# Nanobody substitutions against RelE

The target was the addiction module toxin RelE from Enterobacterales.

Target sequence: MGKSKRARLPFRSDYTKTFVKAWERYNKAGRRDMHETAAIMSMVLSGNPLPAHYNDHALTGNMQGFRELHIGGDYLLVYRLDDEKHLVVFTDLGTHAELFE

Starting nanobody, numbered sequentially along the chain: QVQLVESGGGLVQAGGSLRLSCAASGSTSSITAMGWYRQAPGKQRELVAAIFEDDRTIYADSVKGRFTISRGNAKNTVYLQMNSLSVEDTAVYYCAASTLSPLLILNPNSKRLYWGQGTQVTVSS

In silico complex, binder last:
Amino acid sequence: MGKSKRARLPFRSDYTKTFVKAWERYNKAGRRDMHETAAIMSMVLSGNPLPAHYNDHALTGNMQGFRELHIGGDYLLVYRLDDEKHLVVFTDLGTHAELFE
Amino acid sequence: QVQLVESGGGLVQAGGSLRLSCAASGSTSSITAMGWYRQAPGKQRELVAAIFEDDRTIYADSVKGRFTISRGNAKNTVYLQMNSLSVEDTAVYYCAASTLSPLLILNPNSKRLYWGQGTQVTVSS
């Protein structure tokens, strides 16, 4: 039985309306692997370090408080992490240009 | 399209308070974030505060604890309550809105933001 290995629950999740719309858009377009995106989101919720190639990092300046990771190339997942509330808020999904420029 | 109209600027003594308003009209249901920027003479435009559609907020370090951004009952109006004003707060204050990524509100150089005309705030000593 693996039940004795469960030390903590994963982070709770929330999703902005913008994130949901972006997810739907990419899912309908069929040009991105949404299974991979969901798996990465699961890793974020686990609280464990992500593989280094995703380049998960905190944003700075005006974007202080957000984190981003690179799903691949310029395709980004942006989220907020609230340790006090044990919560991840998935904020947006898209290319760097779509999100920031 | 979205139009933004600021109001509430003026002259105020140091230590005083002022409340700015920004009313959005047009395609307001498309707005994903709104914010306040300011620009003092000879300085670059800087973010003061932003509010997202989930009501989360971001503040510049220079205004934390003194300024509060909030949203009106109709959700297409935002306010900036400015307390404990000092001469360093003197600037033209601009309302901004995004109808695309909410993160654009955090980039003052984005050409895809909507901007109001600005309202002058002058703090005298």
């Amino acid at each position: 039985m693996g039940k004795s290995k469960r030390a903590r629950l994963p982070f709770r999740s929330d999703y902005t309306k913008t994130f949901v719309k972006a997810w739907e858009r990419y899912n309908k377009a069929g040009r991105r692997d949404m299974h991979e995106t969901a798996a990465i989101m699961s890793m974020v919720l686990s609280g464990n370090p992500l593989p280094a190639h995703y380049n998960d990092h905190a944003l700075t300046g005006n974007m202080q408080g957000f984190r981003e990771l690179h799903i691949g190339g310029d395709y980004l997942l942006v989220y907020r992490l609230d340790d006090e509330k044990h919560l991840v808020v998935f904020t947006d999904l898209g290319t760097h240009a779509e999100l920031f420029e | 399209q979205v139009q933004l109209v600021e109001s509430g600027g003026g002259l105020v003594q140091a230590g005083g308070s002022l409340r700015l308003s920004c009313a959005a009209s047009g395609s307001t249901s498309s707005i994903t974030a709104m914010g306040w920027y300011r620009q003092a003479p000879g300085k670059q435009r800087e973010l003061v505060a932003a509010i997202f559609e989930d009501d989360r907020t971001i503040y510049a370090d220079s205004v934390k604890g003194r300024f509060t951004i909030s949203r009106g009952n109709a959700k297409n109006t935002v306010y900036l309550q400015m307390n404990s004003l000092s001469v360093e707060d003197t600037a033209v204050y601009y309302c901004a809105a995004s109808t695309l990524s909410p993160l654009l509100i955090l980039n003052p150089n984005s050409k895809r933001l909507y901007w109001g005309q600005g309202t002058q705030v002058t703090v005298s000593s």

All structures and binding outcomes here were predicted, and none was checked by experiment.

## Round 1: Ser101→Arg

Ser101, in the binder's CDR3, hydrogen-bonded to RelE Asp92 and the backbone of Leu99. Arginine was predicted to strengthen binding and entered the parent sequence. It formed a salt bridge with RelE Asp92, bonded to the Leu93 backbone and lay against Glu98 and Leu99. Its longer reach probably helped, despite the nearby positive charge of RelE Arg25.

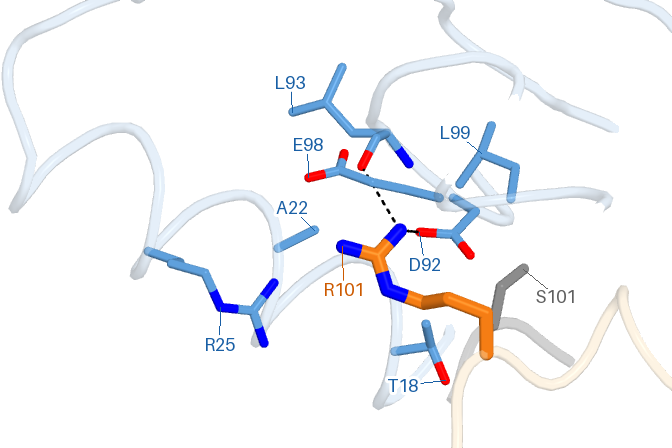
Ser101→Arg, with the old side chain gray, the new one orange and RelE residues, including Arg25, Asp92 and Glu98, blue. Only one of the repeated predictions is pictured each time, with dashes for its possible hydrogen bonds; a bond that most other predictions lack is treated as absent in the text.

## Round 2: Arg101→Asn

Asparagine replaced the new arginine, which stretched between RelE Asp92, Leu93 and Glu98. The variant scored below the parent sequence and was dropped. Asn101 still hydrogen-bonded to RelE Asp92, but the salt bridge and the bond to Leu93 were gone. It may have been too small to fill the site.

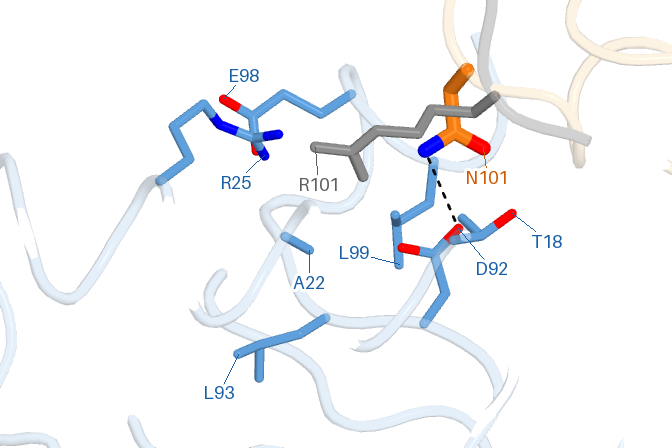
Arg101→Asn beside RelE Asp92, Leu93 and Glu98.

## Round 3: Leu106→Lys

CDR3 Leu106 rested on RelE Asn62 and Met63, with its backbone bonded to Asn62. Lysine left predicted binding about the same and was not kept. It still touched RelE Met63 and bonded to the Gly61 backbone, suggesting that its long hydrocarbon stem could stand in for leucine.

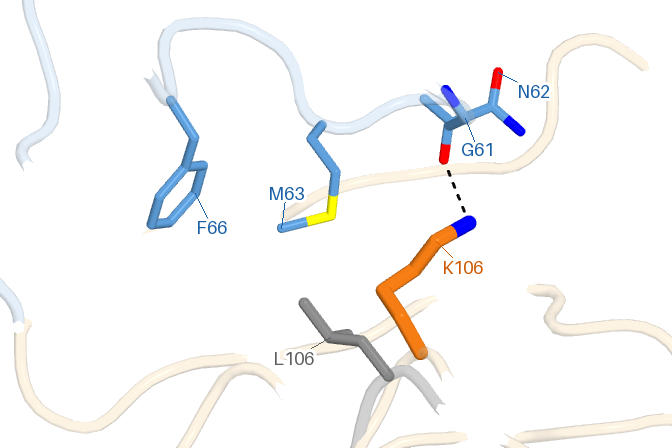
Leu106→Lys with RelE Gly61, Asn62, Met63 and Phe66.

## Round 4: Ile58→Lys/Leu100→Gly

CDR2 Ile58 leaned on RelE Phe66, while CDR3 Leu100 had no persistent target contact. The double substitution outperformed the parent sequence in silico and was carried forward.

Lys58 lay along RelE Met63 and hydrogen-bonded to the backbone at Asn62 and Gln64, while Gly100 stayed out of the interface. Exposed loop carbonyls are good partners for lysine, but glycine could also have eased the CDR3 conformation, so neither change could be credited alone.

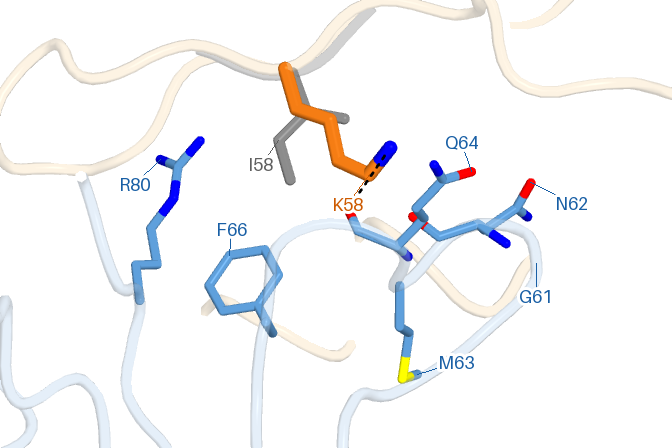
Ile58→Lys beside RelE Asn62, Met63, Gln64 and Phe66.

## Round 5: Ser110→Arg

CDR3 Ser110 hydrogen-bonded to the backbone of Glu101, RelE's last residue. The arginine variant was expected to be a weaker binder, so serine stayed. Arg110 touched RelE Glu101 and bonded to the Phe100 backbone, while binder Asn107 lost its own bond there and Lys58 lost part of its hold on the target loop. The larger residue seemed to disturb existing contacts.

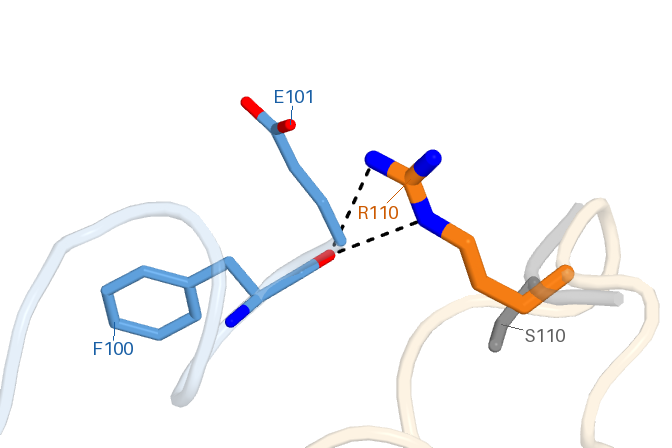
Ser110→Arg at RelE Phe100 and Glu101.

## Round 6: Leu103→Val

CDR3 Leu103 nestled among RelE Phe66, Val78, Thr91 and Phe100. Shortening it to valine was predicted to weaken binding, and leucine was retained. Val103 reached only the phenylalanines, and binder Arg112 lost its bonds to the backbone of RelE Ala97 and Glu98. Valine probably left this largely hydrophobic pocket underfilled.

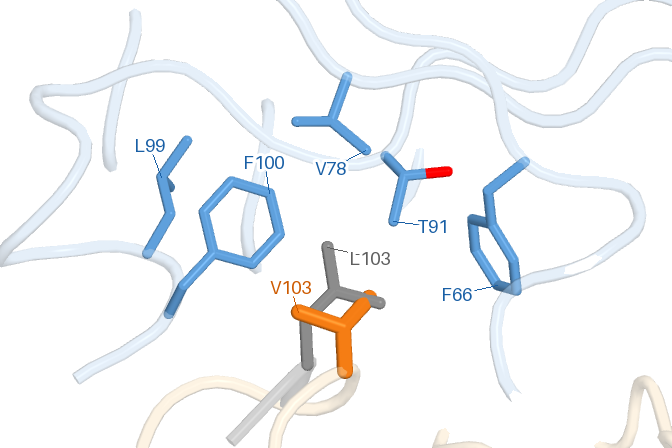
Leu103→Val among RelE Phe66, Val78, Thr91 and Phe100.

## Round 7: Arg56→His

CDR2 Arg56 formed a salt bridge with RelE Asp14 and touched Val89. The histidine variant scored above the parent sequence and replaced it.

His56 packed against RelE Arg80 and hydrogen-bonded to it. Nearby, binder Asp54 gained a salt bridge to that arginine, and binder Glu53 met RelE Thr16. Removing a positive charge near Arg80 plausibly let this acidic stretch of CDR2 settle against the target.

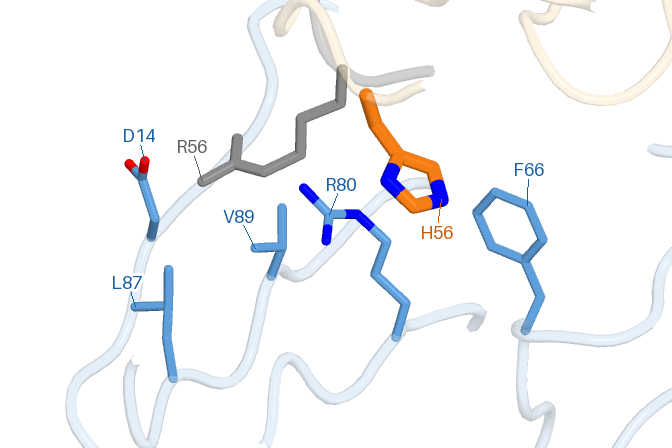
Arg56→His near RelE Asp14, Arg80 and Val89.

## Round 8: Leu106→Asp

Binder Leu106 now contacted RelE Asn62, Met63 and Phe66. Aspartate underperformed in silico and was discarded. It hydrogen-bonded to RelE Asn62 but no longer touched Phe66, and binder Lys58, Ser110 and Arg112 each gave up bonding to a target backbone site. Unlike lysine, aspartate has little hydrocarbon to offer, which probably made it a poor match for this greasy surface.

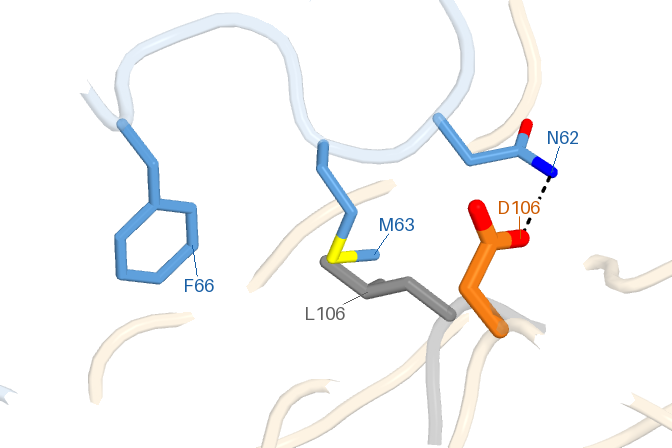
Leu106→Asp against RelE Asn62, Met63 and Phe66.

## Round 9: Pro102→Ala

CDR3 Pro102 sat against RelE Thr18. Alanine scored roughly level with the parent sequence and was not adopted. It touched RelE Thr91 and Asp92 instead, and its backbone bonded to Asp92. Proline lacks a backbone NH, so gaining one may have offset the loss of the ring.

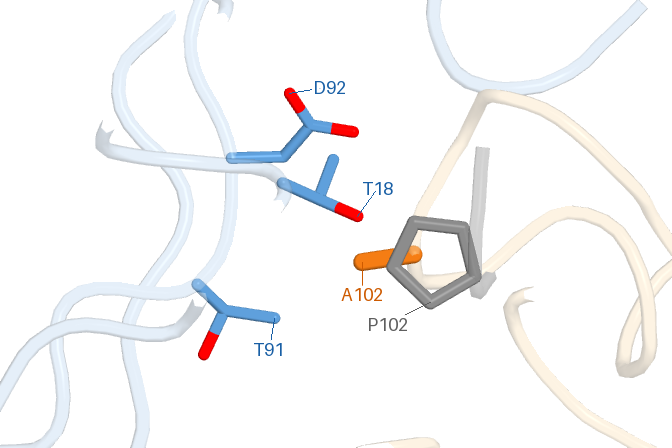
Pro102→Ala with RelE Thr18, Thr91 and Asp92.

## Round 10: Asn107→Val

CDR3 Asn107 hydrogen-bonded to the backbone of RelE Phe100. Predicted binding hardly changed with valine, and asparagine remained. Val107 only grazed RelE Met63 and Phe100, but binder Arg112 picked up contacts with RelE Glu101, which perhaps compensated.

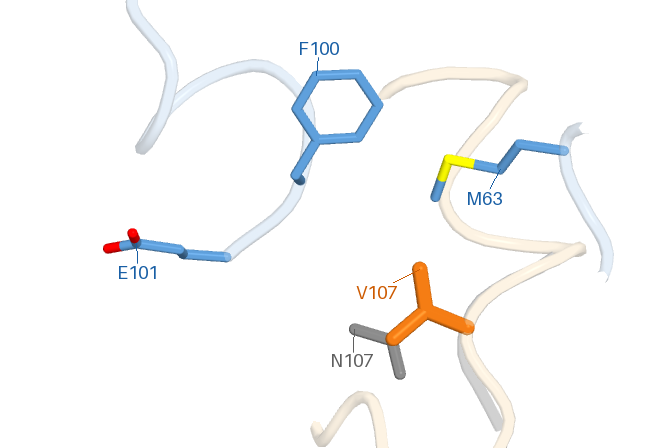
Asn107→Val near RelE Met63, Phe100 and Glu101.

## Round 11: Phe52→Leu

CDR2 Phe52 lay against RelE Phe66. The leucine variant performed comparably in silico, leaving the parent sequence unchanged. Leu52 met the same ring, suggesting that hydrophobic contact sufficed here without an aromatic pair.

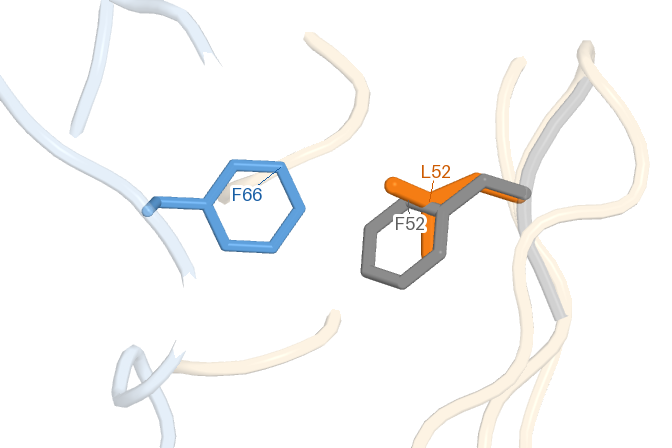
Phe52→Leu next to RelE Phe66.

## Round 12: Arg101→His

Binder Arg101 paired with RelE Asp92, bonded to the Leu93 backbone and touched Glu98 and Leu99. The histidine variant was expected to bind about as well and was not taken forward. His101 hydrogen-bonded to RelE Asp92 and preserved the packing, which implied that the salt bridge was dispensable.

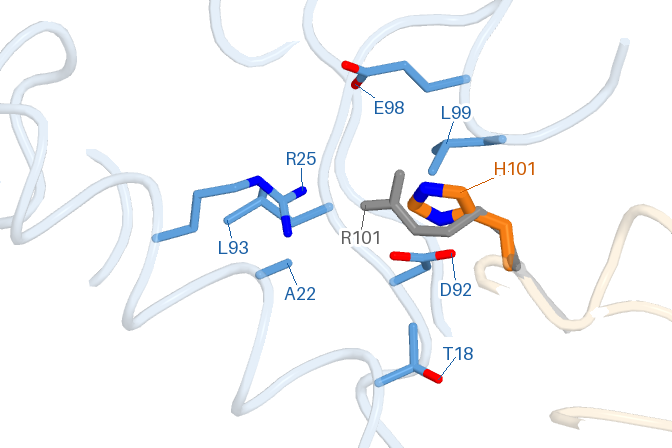
Arg101→His beside RelE Asp92, Glu98 and Leu99.

## Round 13: Leu103→Pro/Leu106→Asn

Between them, these CDR3 leucines covered RelE Asn62, Met63, Phe66, Val78 and Phe100. Replacing both was predicted to weaken binding greatly, and the variant was rejected.

The binder shifted on the target, leaving Pro103 against only RelE Met63 and Asn106 against only Asn62. Loss of the hydrophobic core was the likely cause, possibly compounded by proline reshaping the loop, although the share of each substitution was unresolved.

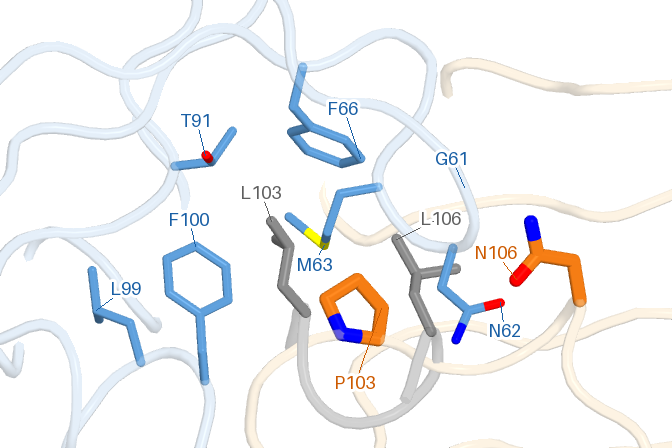
Leu103→Pro/Leu106→Asn with RelE Asn62, Met63, Phe66 and Phe100.

## Round 14: Glu53→Gln/His56→Gln

In CDR2, Glu53 touched RelE Thr16 and hydrogen-bonded to Thr18, while His56 engaged RelE Arg80. The glutamine pair scored far below the parent sequence and was dropped.

Gln53 left both threonines and merely brushed RelE Lys17, whereas Gln56 maintained the contacts with Arg80. This hinted that the carboxylate at position 53 mattered, but neither substitution was tested alone, and the contacts did not fully explain so large a fall.

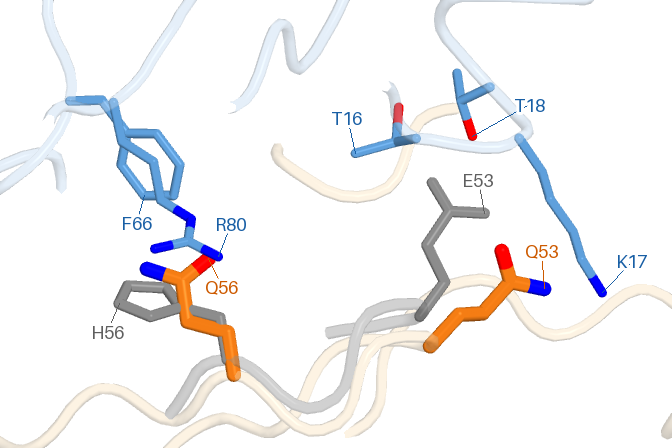
Glu53→Gln/His56→Gln near RelE Thr16, Lys17, Thr18 and Arg80.

## Round 15: Leu104→Arg

CDR3 Leu104 rested on RelE Phe100 and Glu101. Arginine made little difference in silico and was not kept. It touched the same residues and bonded to the backbone of RelE Glu98, while binder Arg112 lost its bonds to Ala97 and Glu98. The gains and losses appeared to cancel.

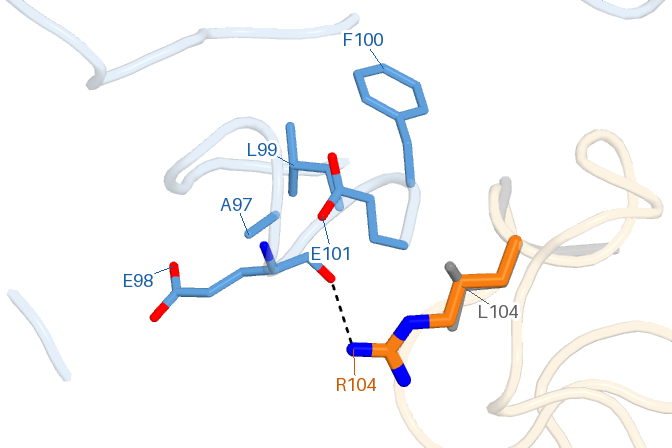
Leu104→Arg along RelE Ala97 to Glu101.

## Round 16: Arg101→Glu

This substitution reversed the charge of binder Arg101, the salt-bridge partner of RelE Asp92. The variant scored on a par with the parent sequence, so arginine stayed. Binder Glu101 packed against RelE Glu98 but sat near the like charge of Asp92. The contacts did not explain this tolerance, though together with histidine it suggested that size mattered more than charge.

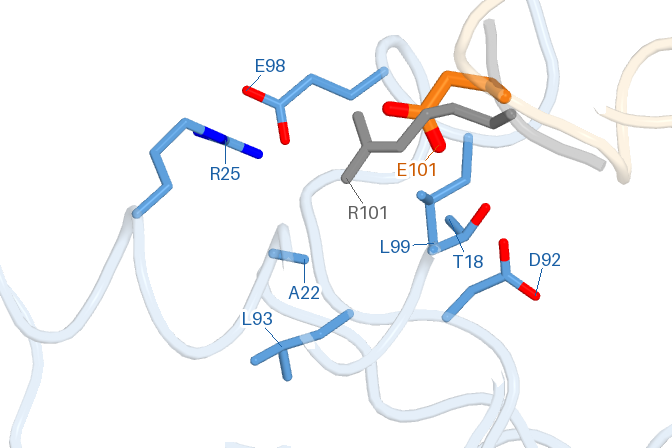
Arg101→Glu beside RelE Arg25, Asp92 and Glu98.

## Final design

The best design carried Arg56→His/Ile58→Lys/Leu100→Gly/Ser101→Arg. It had a confidently predicted interface and was expected to be a far stronger binder than the starting nanobody.

Final sequence: QVQLVESGGGLVQAGGSLRLSCAASGSTSSITAMGWYRQAPGKQRELVAAIFEDDHTKYADSVKGRFTISRGNAKNTVYLQMNSLSVEDTAVYYCAASTGRPLLILNPNSKRLYWGQGTQVTVSS

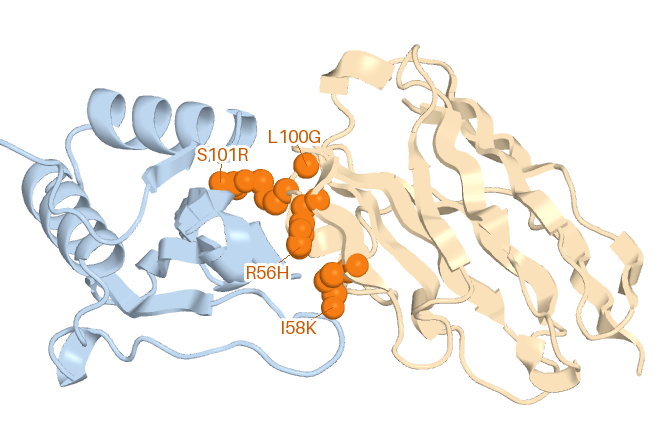
The final complex, with RelE pale blue, the binder pale orange and the side chains that differ from the start as orange spheres.

## What the predictions favored

The predictions favored a hydrophobic center in CDR3, with Leu103 reaching RelE Phe66, Val78 and Phe100, and a side chain with ample hydrocarbon at binder position 106 covering RelE Met63. Either phenylalanine or leucine served at binder position 52. At binder position 101, facing RelE Asp92 and Glu98, arginine did better than serine or asparagine, and histidine and glutamate matched it.

In CDR2, the preferred arrangement was polar: Glu53 at RelE Thr16 and Thr18, Asp54 and His56 at RelE Arg80, and Lys58 along the backbone of RelE Asn62 to Gln64. The evidence for Glu53, and for Lys58 with Gly100, came only from paired substitutions. Binder positions 102, 104 and 107 tolerated the replacements tried.

On the binder, the predictions argued against shortening Leu103, placing aspartate at 106, putting arginine at 56 or 110, and above all against the pairs Leu103→Pro/Leu106→Asn and Glu53→Gln/His56→Gln.